Fitting a helical minibinder to MraZ

A surface that mixes greasy side chains with charged ones poses an awkward problem. A binder has to cover the nonpolar patches without stranding the nearby charges away from water. This site on MraZ, a transcriptional regulator from Bacillota, was such a surface, mostly helical with strand residues at one edge.

The target sequence: MEGIYEHTIDAKGRLFIPAKIREELGETFYVTLSSETCLAAYSQEKWQKMKEKVNAMNTIAQKRARPLFAHAAKCELDGQGRILLPQNLRDFAGLLKDVTVVGCGETAEFWDSAAWAKTDTQEVTPENIKQMFMELDF

The starting binder, 77 residues long: SSEREELERKLRKLRAFLRFVEEYRGRLVYYYVKLKRDGAADEEFLELIRRHIPLLAELMEEVMEKIREVMEKLAAL

This is the structural model for those sequences.
Amino acid sequence: MEGIYEHTIDAKGRLFIPAKIREELGETFYVTLSSETCLAAYSQEKWQKMKEKVNAMNTIAQKRARPLFAHAAKCELDGQGRILLPQNLRDFAGLLKDVTVVGCGETAEFWDSAAWAKTDTQEVTPENIKQMFMELDF
Amino acid sequence: SSEREELERKLRKLRAFLRFVEEYRGRLVYYYVKLKRDGAADEEFLELIRRHIPLLAELMEEVMEKIREVMEKLAAL
Repeated sequence: MEGIYEHTIDAKGRLFIPAKIREELGETFYVTLSSETCLAAYSQEKWQKMKEKVNAMNTIAQKRARPLFAHAAKCELDGQGRILLPQNLRDFAGLLKDVTVVGCGETAEFWDSAAWAKTDTQEVTPENIKQMFMELDF
Repeated sequence: SSEREELERKLRKLRAFLRFVEEYRGRLVYYYVKLKRDGAADEEFLELIRRHIPLLAELMEEVMEKIREVMEKLAAL
């Protein structure tokens, strides 16, 4: 999954999912907490692999993974390409109105747009971009 | 020739890189306008974005100069 998309979430928690992200997530997918202050979305296939991986872990590691599963929401696209996010997940990620959807390879992420702007600007700077250009050495 | 093919490949890479920098600069302008309008970021962060935008414009000019250099080499073959 790839790209950065700007959308809004409404007061009831409905969020439009970009078409290119929908193609990889499918009609039904899982959304839960992330190690960052954002939400992570997983296709059914990816979600099943994660469950199998955690089930193979020791008891301590399984306990650490418990919040991931306990707070997960199974989301289903409506006829307009939207999902409904539960209030607890919106509260965790600070999703009030402006949401940035980010493709992150095998997952998608949902960010408060101001938090994403800060993260994006920290990871991709003019100095880093210029250094990449200079290293290409044409 | 092999030299022509190599220069053409470099040109495609440079143009792709220019598009990336242009798109990223456009995102910074979008962040600035939206966050300032909505009061959604502190002034220190907004000022950081404002400083970054012209630096990217300068980089775009450097990339465009390199593109022109490659095009001149291709024309000389």

Every structure and outcome here was predicted by computer, and none was measured. Each mutant carried one swap and was compared with the template, meaning the best design up to that point.

The first mutant was Tyr31Asp, in the binder's first helix. Tyr31 had hydrogen bonded to the target's Trp116 and Asp120 while resting against both and against Ala117. The mutant was predicted to underperform the template, and the model could not place it reliably. Aspartate probably cost the ring's packing and brought a negative charge near Asp120.

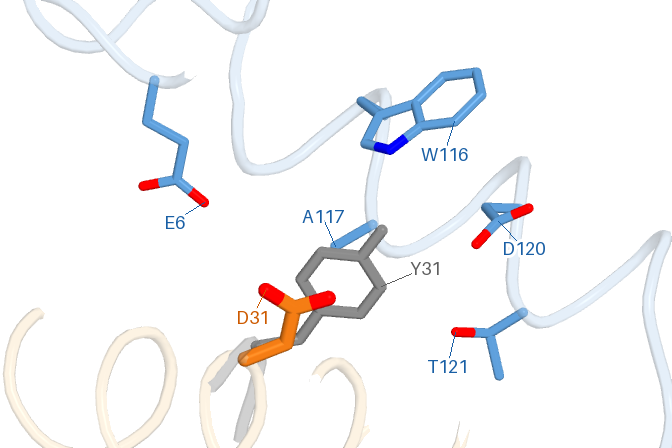
Tyr31Asp near the target's Glu6, Trp116, Ala117, Asp120 and Thr121, with the old side chain gray, the new one orange and target residues blue. Here and below, any dashes link polar atoms that lie close in one sampled model; the text follows the consensus of the predictions, so the two can differ.

Lys34Leu replaced a lysine that lay against the target's Asp98 in a salt bridge. The calculation put it above the template, so it was carried forward. Leu34 leaned on the target's Ser113, and the binder's Arg37 took over the pairing with Asp98. Binder Leu35 also reached target Ala117, which binder Phe45 left, and the backbone of binder Ala40 bonded to target Lys118. The swap seemed to add nonpolar packing while a neighbor looked after the charge.

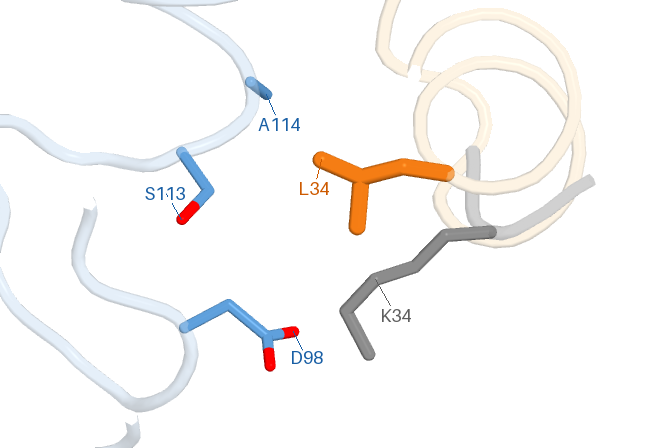
Lys34Leu with the target's Asp98, Ser113 and Ala114.

Tyr31Ile returned to the tyrosine bonded to the target's Trp116 and Asp120. The change sharply decreased predicted affinity and left no trustworthy pose. With both a charged and a greasy replacement faring worse, the position probably needed tyrosine's combination of a flat ring and a hydroxyl.

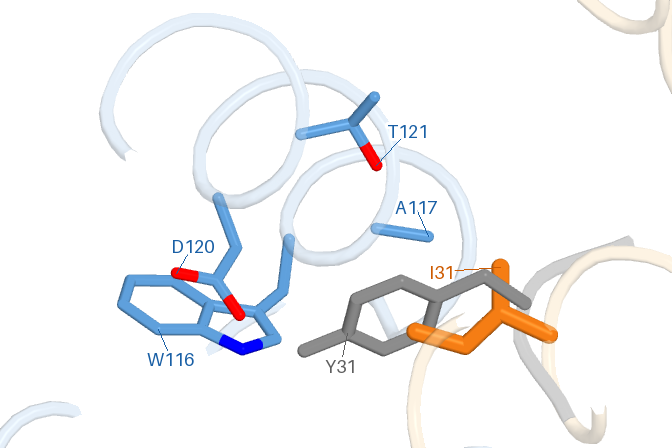
Tyr31Ile laid onto the earlier design's pose, beside the target's Trp116, Ala117, Asp120 and Thr121.

In the binder's second helix, Leu48Phe enlarged a residue that only grazed the target's Thr121. Computed affinity turned out lower, and the binding mode became uncertain. The ring may have been hard to accommodate, though so faint a contact explained little.

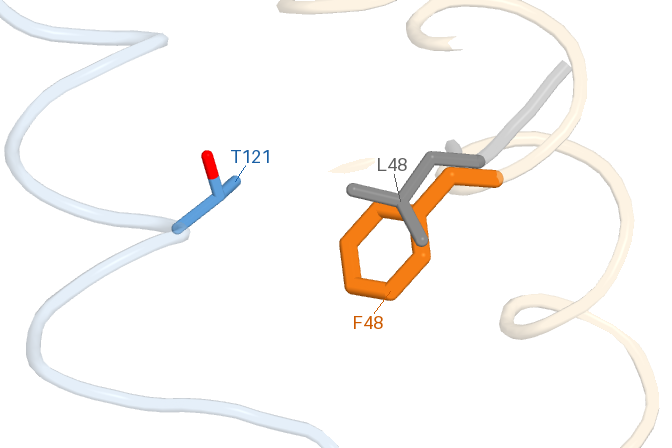
Leu48Phe beside the target's Thr121.

Leu59Phe altered a leucine nestled against the target's Ile129, Lys130 and Phe133. In the model it roughly matched the template, which stayed in place. The ring touched the same residues, while the salt bridge from binder Glu62 to Lys130 disappeared. Extra bulk apparently bought no net benefit.

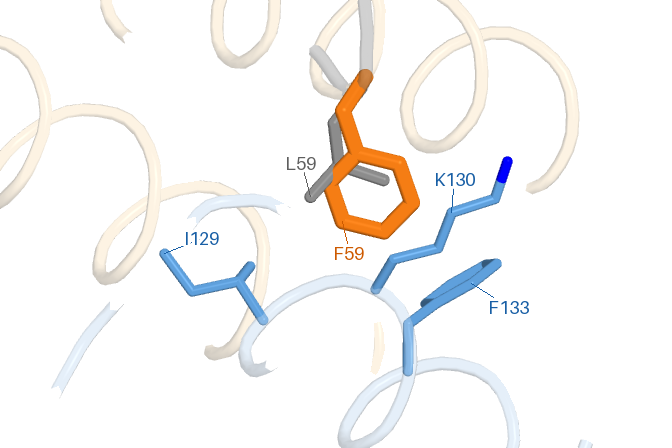
Leu59Phe against the target's Ile129, Lys130 and Phe133.

Phe45Leu shrank a second-helix residue lying across the target's Lys118, Thr121 and Gln122. The prediction placed it about level with the template, and it was not kept. Leu45 held on to Lys118 and Thr121, and binder Leu48 settled against Thr121, although binder Ala40 lost its backbone bond. An aromatic ring seemed optional here.

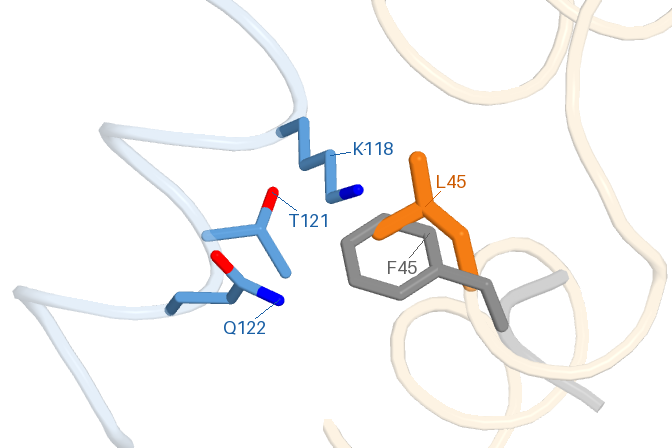
Phe45Leu with the target's Lys118, Thr121 and Gln122.

Phe45Tyr added a hydroxyl to that same ring over Lys118, Thr121 and Gln122. This reduced the binder's expected affinity, and no dependable pose emerged. Since leucine had been tolerated, the added length or polarity was the likely trouble.

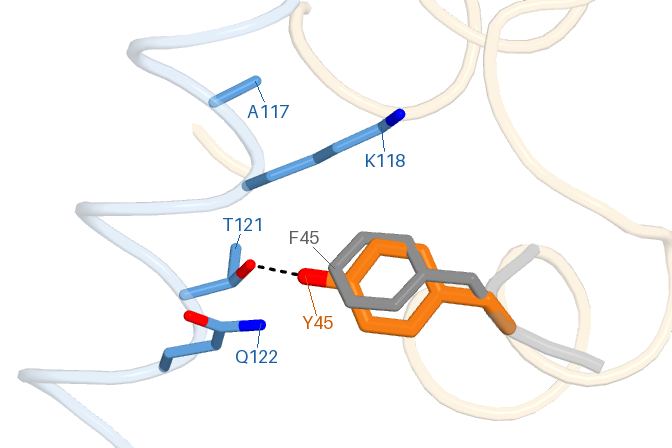
Phe45Tyr near the target's Ala117, Lys118, Thr121 and Gln122.

Arg37Ala trimmed the first-helix arginine that paired with the target's Asp98 and sat near the like-charged Lys97. Predicted affinity came out far lower, with no convincing placement on the target. With Lys34 already gone, Asp98 had presumably lost its remaining positive partner, while the binder's negative Asp38 was still close by.

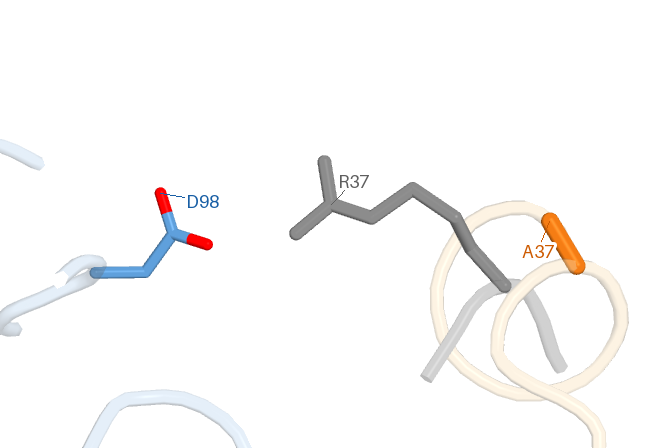
Arg37Ala laid onto the earlier design's pose, with the target's Asp98.

Glu62Asn changed the second-helix glutamate that formed a salt bridge with the target's Lys130. It fell far short of the template in the prediction, and its pose was unreliable. Losing the charge was a plausible cause, but Leu59Phe had shed the same bridge without a net penalty. Asparagine's poor fit in helices may also have contributed.

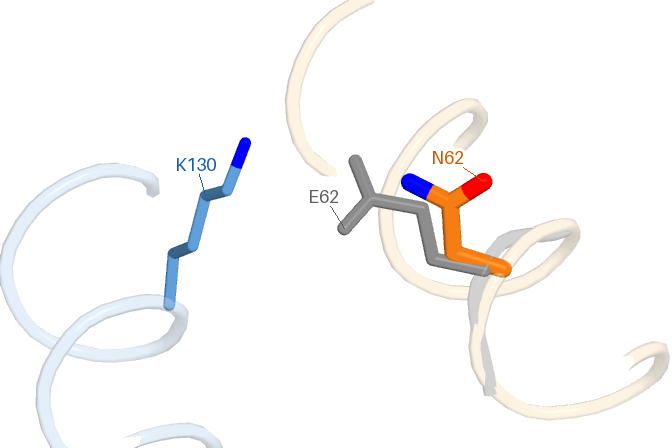
Glu62Asn laid onto the earlier design's pose, with the target's Lys130.

His52Asn replaced a second-helix histidine that rested on the target's Thr125 and Pro126. The model ranked it higher, making it the new template. Asn52 touched only Pro126, and the binder's Tyr24 gained a hydrogen bond to the backbone of target Asp120. The smaller side chain may have let the helices seat more comfortably.

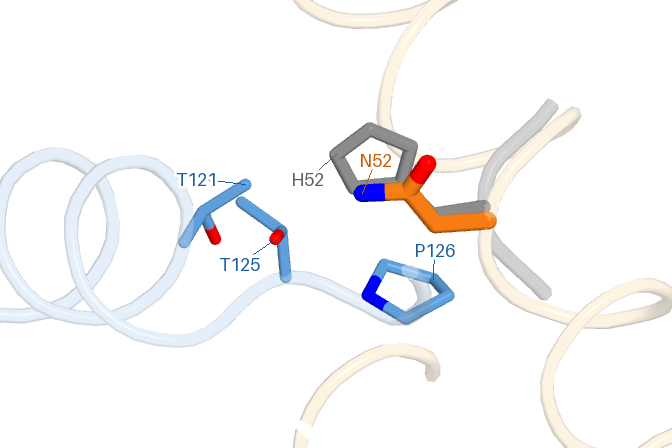
His52Asn near the target's Thr121, Thr125 and Pro126.

Leu48Glu put a charge on the residue that skimmed the target's Thr121. The swap cut predicted affinity steeply. Glu48 found no lasting partner, binder Tyr31 replaced Phe45 against Thr121, and binder Tyr24 lost its new bond. Together with the phenylalanine result, this suggested that leucine's size and greasiness helped hold its neighbors in position.

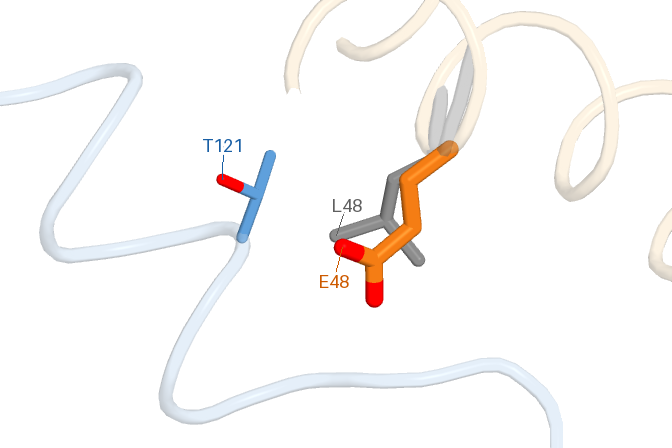
Leu48Glu beside the target's Thr121.

Leu59Ile moved the branch point of the side chain touching the target's Ile129, Lys130 and Phe133. Computed affinity turned out higher, and this mutant became the template. Ile59 kept Ile129 and Lys130 but traded Phe133 for Pro126. As phenylalanine had made little difference, shape probably counted for more than size.

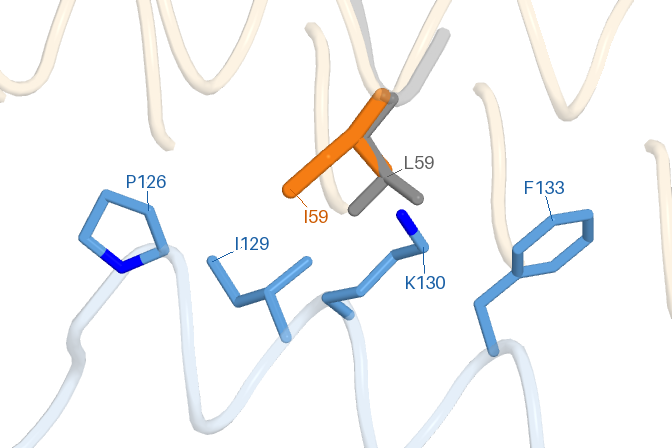
Leu59Ile among the target's Pro126, Ile129, Lys130 and Phe133.

Ile49Met altered another second-helix residue that scarcely reached the target's Thr121. It was predicted to trail the template badly. Met49 made equally little contact, but the first helix's contacts changed. Binder Tyr24 and Tyr31 both lost their bonds to target Asp120, Tyr31 bonded to target Glu6, and binder Leu34 picked up target Asp98 and Ala114. Isoleucine may have been bracing the binder in a shape that suited Asp120.

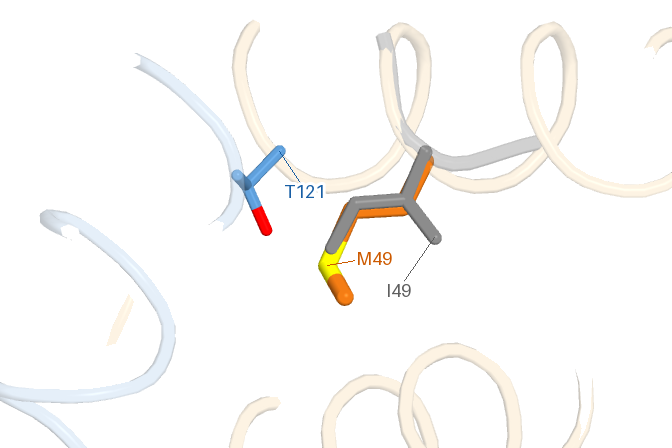
Ile49Met beside the target's Thr121.

Phe45Trp placed a still larger ring where phenylalanine covered the target's Lys118, Thr121 and Gln122. The calculation put it far below the template. Trp45 touched Lys118 and hydrogen bonded to Thr121, but gave up Gln122. Binder Leu35 lost Lys118, Tyr24 lost its bond to Asp120, and Arg37 drew near the target's positive Lys97. Like tyrosine, tryptophan probably outgrew the space.

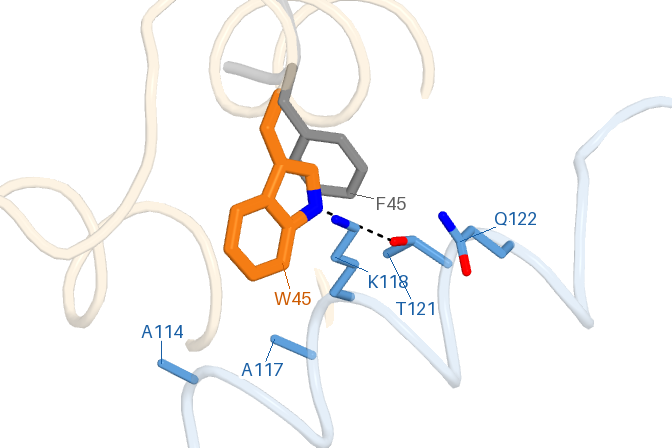
Phe45Trp with the target's Ala114, Ala117, Lys118, Thr121 and Gln122.

Tyr24His shortened a first-helix residue that bonded to the backbones of the target's Asp120 and Val124 and lay against Val124 and Ile129. The change increased predicted affinity and was kept. His24 retained only the bond and packing with Val124, so the bond from this position to Asp120 was evidently dispensable. A compact ring may have suited the Val124 loop better, though the contacts alone did not explain the gain.

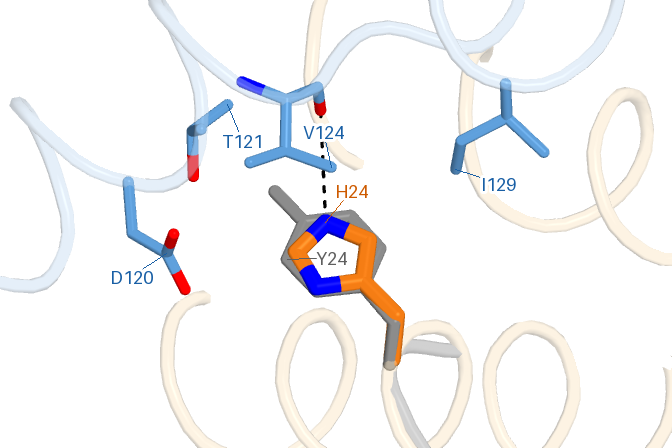
Tyr24His with the target's Asp120, Thr121, Val124 and Ile129.

Tyr30Asn removed a first-helix ring that leaned on the target's Glu6. Expected affinity was essentially unchanged, and the template stood. Asn30 had no persistent contact with the target, suggesting that the ring had contributed little.

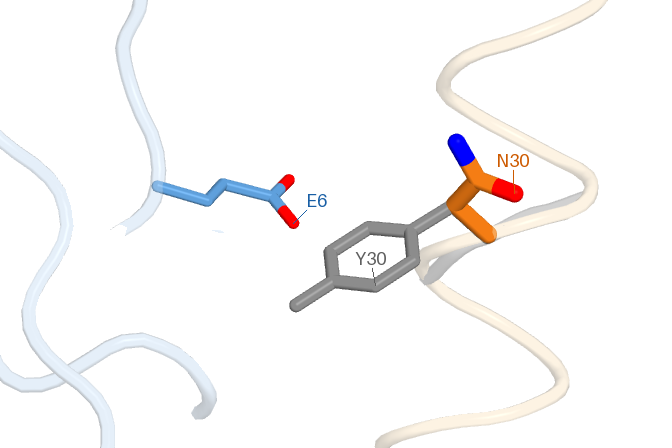
Tyr30Asn beside the target's Glu6.

The best design combined Lys34Leu, His52Asn, Leu59Ile and Tyr24His. It was predicted to bind far better than the start, with a confidently modelled interface.

Its sequence: SSEREELERKLRKLRAFLRFVEEHRGRLVYYYVLLKRDGAADEEFLELIRRNIPLLAEIMEEVMEKIREVMEKLAAL

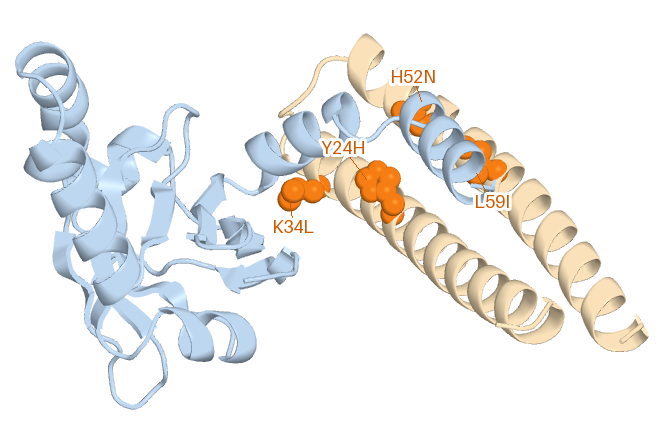
The final complex, with the target pale blue, the binder pale orange and side chains that differ from the start as orange spheres.

The predictions favored a binder with tyrosine at 31, bonded to the target's Trp116 and Asp120, along with arginine at 37 for Asp98 and glutamate at 62 for Lys130. They preferred leucine at 34 against Ser113, a compact histidine at 24 for the Val124 backbone, asparagine at 52 beside Pro126, and isoleucine at 59 over Pro126, Ile129 and Lys130. The binder's Phe17 and Val63 covered the target's Phe133, and its Arg27 paired with Asp120, but these were never varied.

Near the target's Thr121, the predictions favored moderately sized nonpolar side chains: phenylalanine or leucine at 45, leucine at 48 and isoleucine at 49. They argued against larger rings at 45 and 48, a negative charge at 31 or 48, and neutralizing 37 or 62. They also cautioned against treating a faint contact as a free position, since 48 and 49 hardly met the target and every swap tried there lowered predicted affinity.